# Reading a nanobody interface on nicotinate-nucleotide adenylyltransferase

A leucine ends the target chain, placing a greasy side chain directly beside an acidic aspartate. The target is nicotinate-nucleotide adenylyltransferase from Flavobacteriaceae, and the binder is a nanobody. All structures are predicted, and every effect on binding is computed from them rather than measured.

Target sequence: MKTYVIGLLFLGFTNLMIAQNDLAVLSTPNPTVYSKTTKSVKNLDYLSTVSKLDISKKVLKLQDIVAHYNIKTHKVYNPKSSTTYTVNFKEGENSLSAIYDKNGNLLKCHEQYQNIKLPYVLSSEVIKANPGYSLNEVYCNIEYTKDHETDIKYRVVLKNGKKTKTVILDL

Starting nanobody: QVQLVESGGGLVQAEGSLRLSCLVSGDIDIFLSMGWYRQAPGKQREFVARINFFDSERYADSVRGRFTISKDNSKKTLYLQMGSLQPEDTAVYYCRLKHLGSYWGQGTQVTVSS

Numbering is sequential along each chain, not by an antibody scheme. Each mutant is made from, and compared with, the working design, the best so far.

## 1. Phe53Trp

Q: What does Phe53Trp do in the binder's CDR2?

A: It is predicted to be damaging. Phe53 rests against target Val121, Leu122 and Leu171, whereas the tryptophan mutant cannot be placed reliably. The larger ring may not fit this hydrophobic patch.

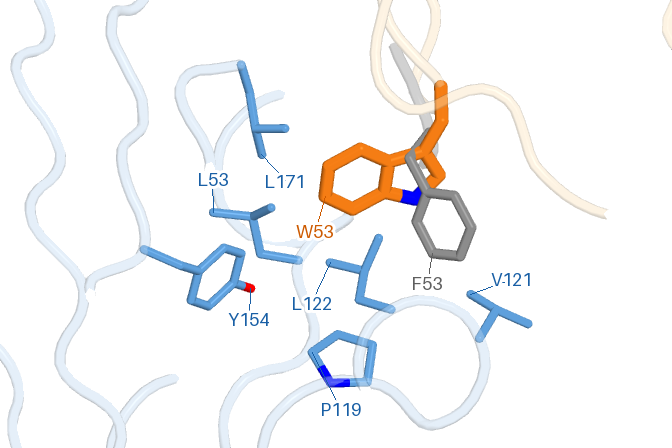
Phe53Trp near target Val121, Leu122 and Leu171, with the old side chain gray, the new one orange and target residues blue. Here and below, any dashes link polar atoms that lie close in one sampled model; the description keeps to bonds found in a majority of the models.

## 2. Leu32Ile/Ser56Gly

Q: How does Leu32Ile/Ser56Gly, spanning CDR1 and CDR2, fare?

A: The pair is predicted to be tolerated, with no clear change, and is not kept. Isoleucine preserves the contact with target Leu169 and adds Leu171, while glycine gives up serine's faint touch on target Lys52.

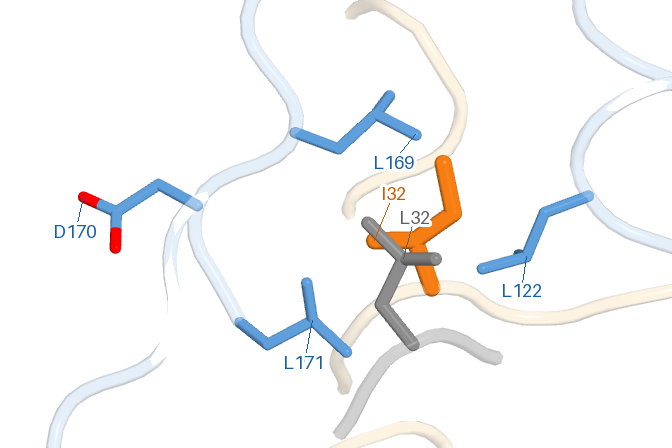
Leu32Ile beside target Leu169 and Leu171.

## 3. Arg50Lys/Lys98Arg

Q: What follows from Arg50Lys/Lys98Arg, exchanging basic residues in CDR2 and CDR3?

A: The modelled interface improves, and this becomes the working design. Position 50 trades a salt bridge with target Glu149 for packing against Leu171 and a hydrogen bond to its backbone. Arg98 retains the salt bridge to target Asp170 and adds packing there. Neither mutation can be credited alone.

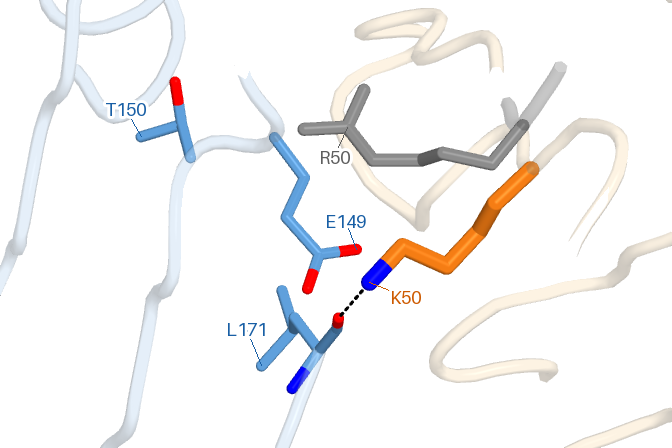
Arg50Lys with target Glu149, Thr150 and Leu171.

## 4. Arg58Leu

Q: What is the effect of Arg58Leu in CDR2?

A: A large predicted loss. Leucine still lies against target Glu149 but cannot replace arginine's hydrogen bond to the His148 backbone. The pose shifts, and binder Phe54 leaves target Pro119 and Tyr154, suggesting that the bond helps anchor CDR2.

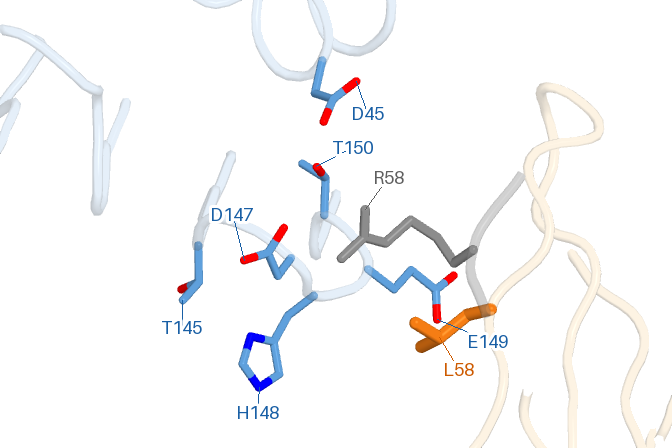
Arg58Leu beside target His148, Glu149 and Thr150.

## 5. Leu100Lys

Q: How does the complex respond to Leu100Lys in CDR3?

A: The mutation is predicted to destabilize it greatly. Leucine grazes target Glu125, Ala129 and Leu169, while lysine finds no lasting partner. Despite new framework contacts, binder His99 loses its hydrogen bond to target Glu125, and binder Phe54 leaves target Lys52. A charge probably suits this partly nonpolar surface poorly.

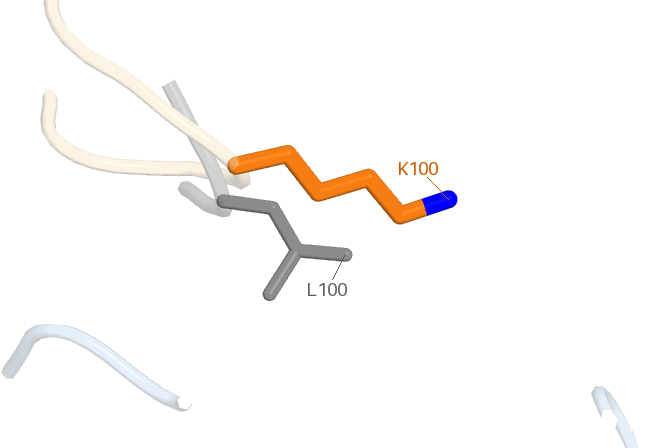
Leu100Lys, with the old binder laid onto the new pose and no target residue close enough to draw.

## 6. Arg98His

Q: What happens with Arg98His in CDR3?

A: The modelled interface deteriorates. A hydrogen bond to the backbone of target Asp170 replaces the salt bridge, plausibly because histidine is shorter and mostly neutral. In the shifted pose, binder Asp27 pairs with target Lys128, but binder Lys50 loses its bond to target Leu171.

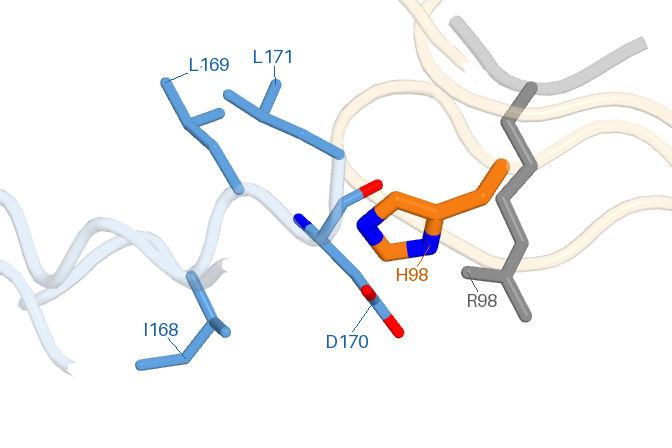
Arg98His near target Leu169, Asp170 and Leu171.

## 7. Leu32Tyr/Phe53Asn

Q: What comes of Leu32Tyr/Phe53Asn in CDR1 and CDR2?

A: It is predicted to be very harmful, and no dependable pose emerges. Leu32 normally meets target Leu169, and Phe53 covers target Pro119, Val121 and Leu122. Crowding at 32, lost hydrophobic surface at 53, or both could be responsible.

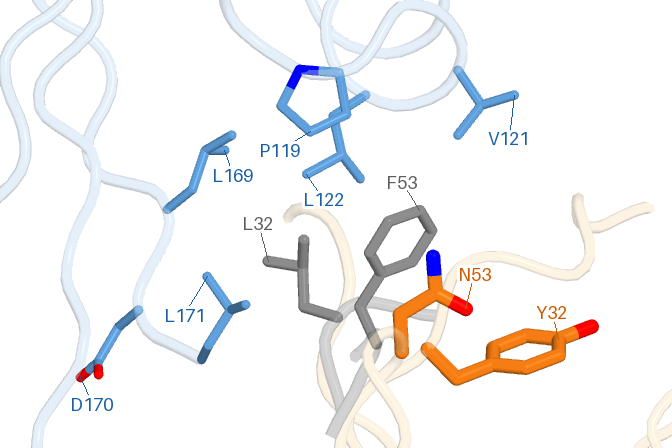
Leu32Tyr/Phe53Asn laid onto the earlier pose, near target Val121, Leu122 and Leu169.

## 8. Ser33Pro/Phe54Asp

Q: How does Ser33Pro/Phe54Asp, in the same loops, perform?

A: The predicted loss is severe, leaving the binder's placement uncertain. Ser33 only brushes target Leu171, but Phe54 nestles among target Lys52, Leu53, Pro119, Tyr154 and Leu171. Aspartate would put a charge in that largely nonpolar site, and proline may also distort CDR1.

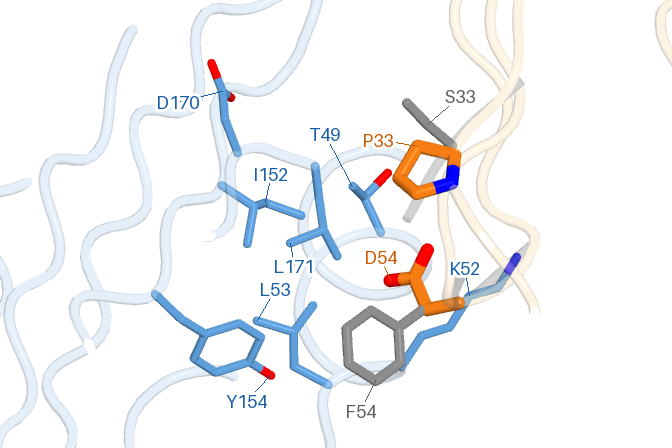
Ser33Pro/Phe54Asp laid onto the earlier pose, near target Leu53, Tyr154 and Leu171.

## 9. Ser56Ala

Q: What does Ser56Ala do in CDR2?

A: It is predicted to be highly advantageous and joins the working design. Serine skims target Thr49 and Lys52, whereas alanine settles against Thr49, perhaps because it has no hydroxyl to strip of water. In the binder's framework, Tyr37 gains a hydrogen bond to target Glu149, and Phe47 reaches target His148.

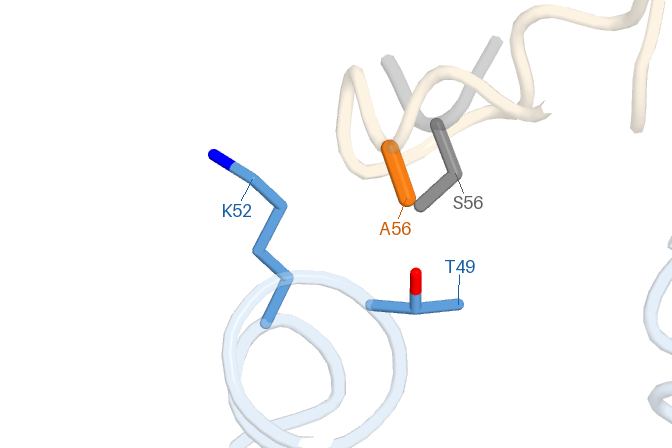
Ser56Ala beside target Thr49 and Lys52.

## 10. Phe31Gly

Q: What results from Phe31Gly in CDR1?

A: The modelled interface deteriorates sharply. Neither residue touches the target consistently, so direct contacts do not explain this. Binder Phe54 loses target Tyr154, and binder Arg58 loses target Thr49 and Tyr144, hinting that the ring supports the binder's loop structure.

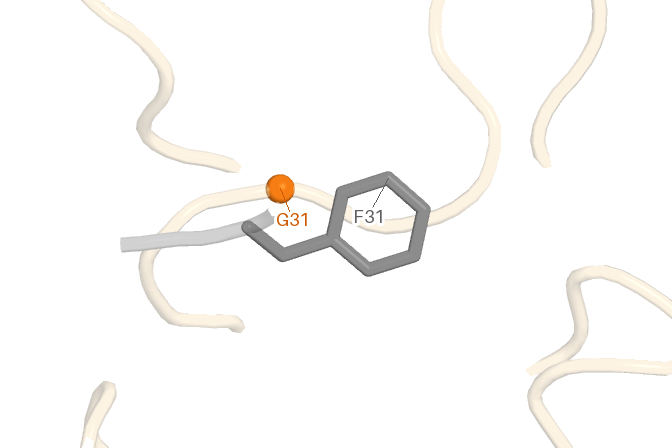
Phe31Gly, with no target residue close enough to draw.

## 11. Arg58Gln/Leu100Phe

Q: How does Arg58Gln/Leu100Phe, in CDR2 and CDR3, compare?

A: It is predicted to stabilize the complex, and both mutations are carried forward. Gln58 gives up arginine's salt bridge with target Asp45 but keeps hydrogen bonds to the His148 backbone and Thr150, adding the Thr150 backbone. Phe100 presses against target Glu125, Val126 and Leu169, which leucine only grazes. Either change could supply the gain.

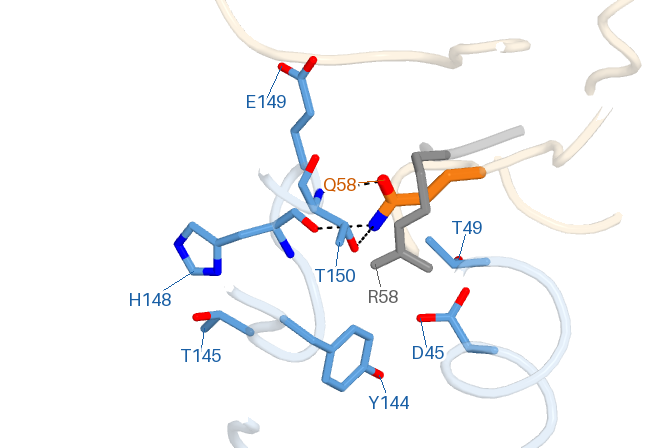
Arg58Gln among target Asp45, His148, Glu149 and Thr150.

## 12. Arg98Leu/Phe100Trp

Q: What follows from Arg98Leu/Phe100Trp in CDR3?

A: A predicted loss. Trp100 keeps phenylalanine's contacts and adds target Val167, but Leu98 forfeits the salt bridges arginine now makes with target Glu149 and Asp170. The missing charge is a likely cause, though this pair cannot isolate it.

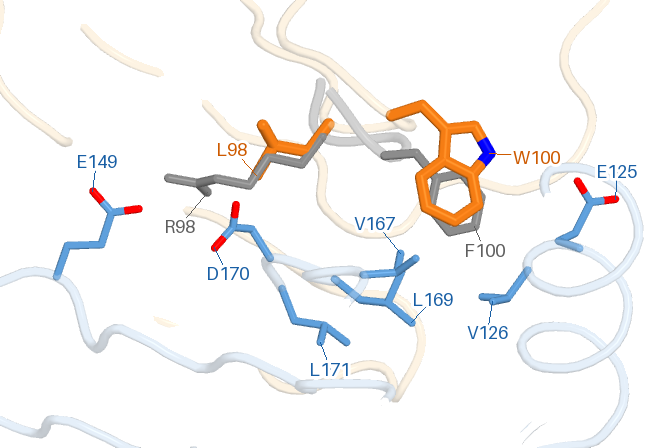
Arg98Leu/Phe100Trp with target Val126, Glu149, Val167 and Asp170.

## 13. Leu32Ser/Phe54Lys

Q: What is the effect of Leu32Ser/Phe54Lys in CDR1 and CDR2?

A: It is predicted to be harmful. Leu32 spans target Leu169 through Leu171, while serine reaches only Leu171. Lys54 retains target Lys52 but loses Leu53, Pro119, Tyr154 and Leu171. Thinner hydrophobic packing at either position may be the cost.

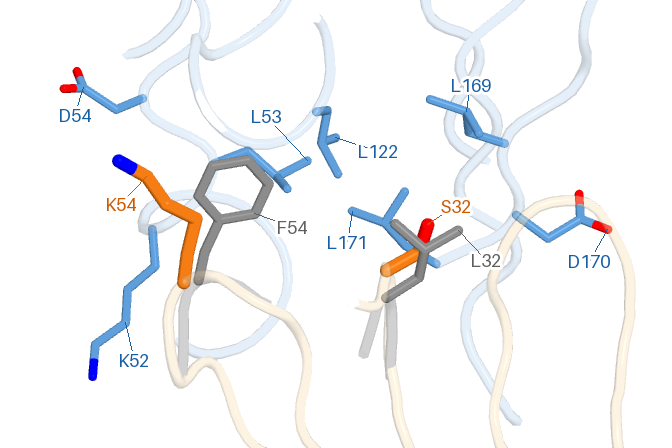
Leu32Ser/Phe54Lys near target Lys52, Leu53, Leu169 and Leu171.

## 14. Ser33Thr/Phe53Tyr

Q: How does Ser33Thr/Phe53Tyr, again in CDR1 and CDR2, fare?

A: The pair is predicted to destabilize the complex. Position 33 stays against target Leu171, and Tyr53 keeps target Pro119 and Leu122 but loses Val121. Binder Arg98 also loses its salt bridge to target Asp170. There may be little room for the extra methyl or hydroxyl.

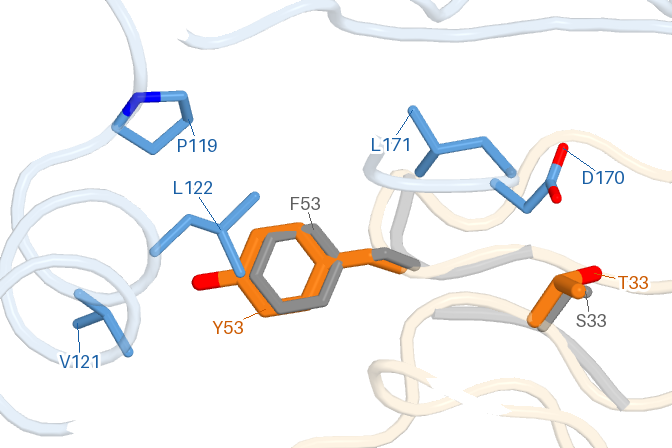
Ser33Thr/Phe53Tyr beside target Pro119, Val121, Leu122 and Leu171.

## 15. Gln58His

Q: What happens with Gln58His in CDR2?

A: It is predicted to be strongly damaging. Glutamine's hydrogen bonds to target His148 and Thr150 give way to glancing contacts. The rigid ring probably cannot aim its polar atoms as the flexible amide does.

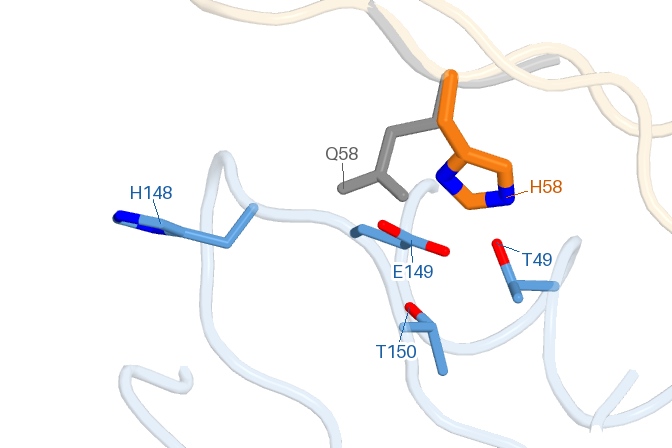
Gln58His near target His148, Glu149 and Thr150, with the old binder laid onto the new pose.

## 16. Arg98Tyr

Q: What does Arg98Tyr do in CDR3?

A: It brings a large predicted loss. Tyrosine hydrogen-bonds to target Glu149 and touches Asp170, but forms no salt bridge. Binder Lys50 also loses its bond to the backbone of target Leu171. Neutral contacts seem a poor substitute for charge pairing here.

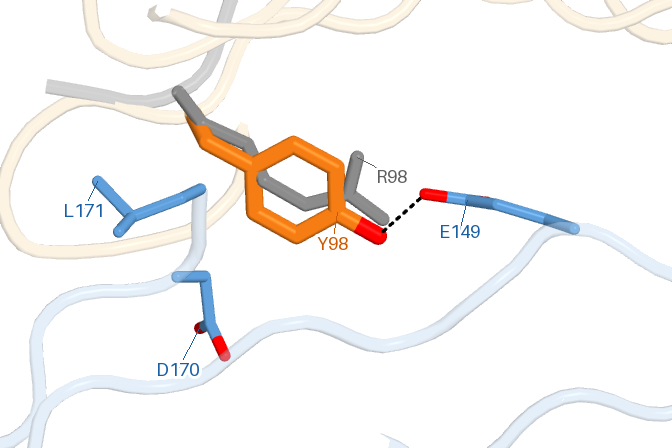
Arg98Tyr with target Glu149, Asp170 and Leu171.

## What the predictions favor

The best design is mutant 11, carrying Arg50Lys/Ser56Ala/Arg58Gln/Lys98Arg/Leu100Phe. Its interface is confidently modelled and represents a large predicted gain over the start.

Final nanobody: QVQLVESGGGLVQAEGSLRLSCLVSGDIDIFLSMGWYRQAPGKQREFVAKINFFDAEQYADSVRGRFTISKDNSKKTLYLQMGSLQPEDTAVYYCRLRHFGSYWGQGTQVTVSS

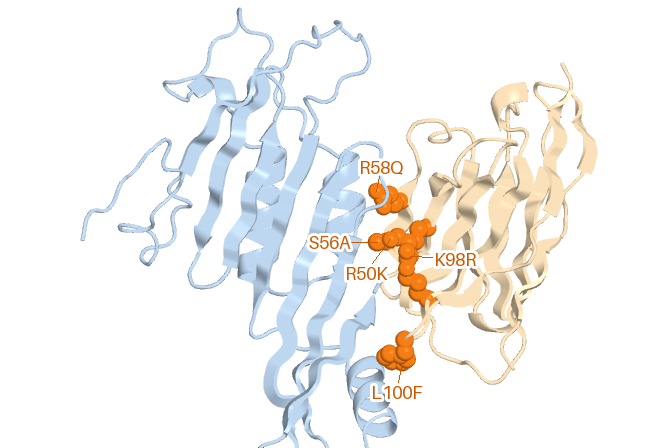
The whole final complex, with the target pale blue, the binder pale orange and side chains that differ from the start as orange spheres.

The predictions favor a hydrophobic centre. Binder Phe53 covers target Pro119, Val121 and Leu122, while binder Phe54 sits among target Leu53, Tyr154 and Leu171. Beside them belong an aliphatic residue at binder position 32 and a nonpolar one such as phenylalanine at 100, both against target Leu169. Alanine at binder position 56 suits target Thr49.

Around that centre, the models prefer specific polar partners: binder Arg98 for target Glu149 and Asp170, binder Lys50 for target Glu149 and the Leu171 backbone, and a flexible hydrogen-bond donor, glutamine or arginine, at binder position 58 for the target's His148 to Thr150 loop.

On the binder, they argue against neutral residues at 98, leucine or histidine at 58, lysine at 100, tryptophan at 53 and glycine at 31, even though Phe31 lacks a stable target contact. More polar replacements at 32, 53 and 54 also look unfavorable, though that evidence comes only from paired mutations.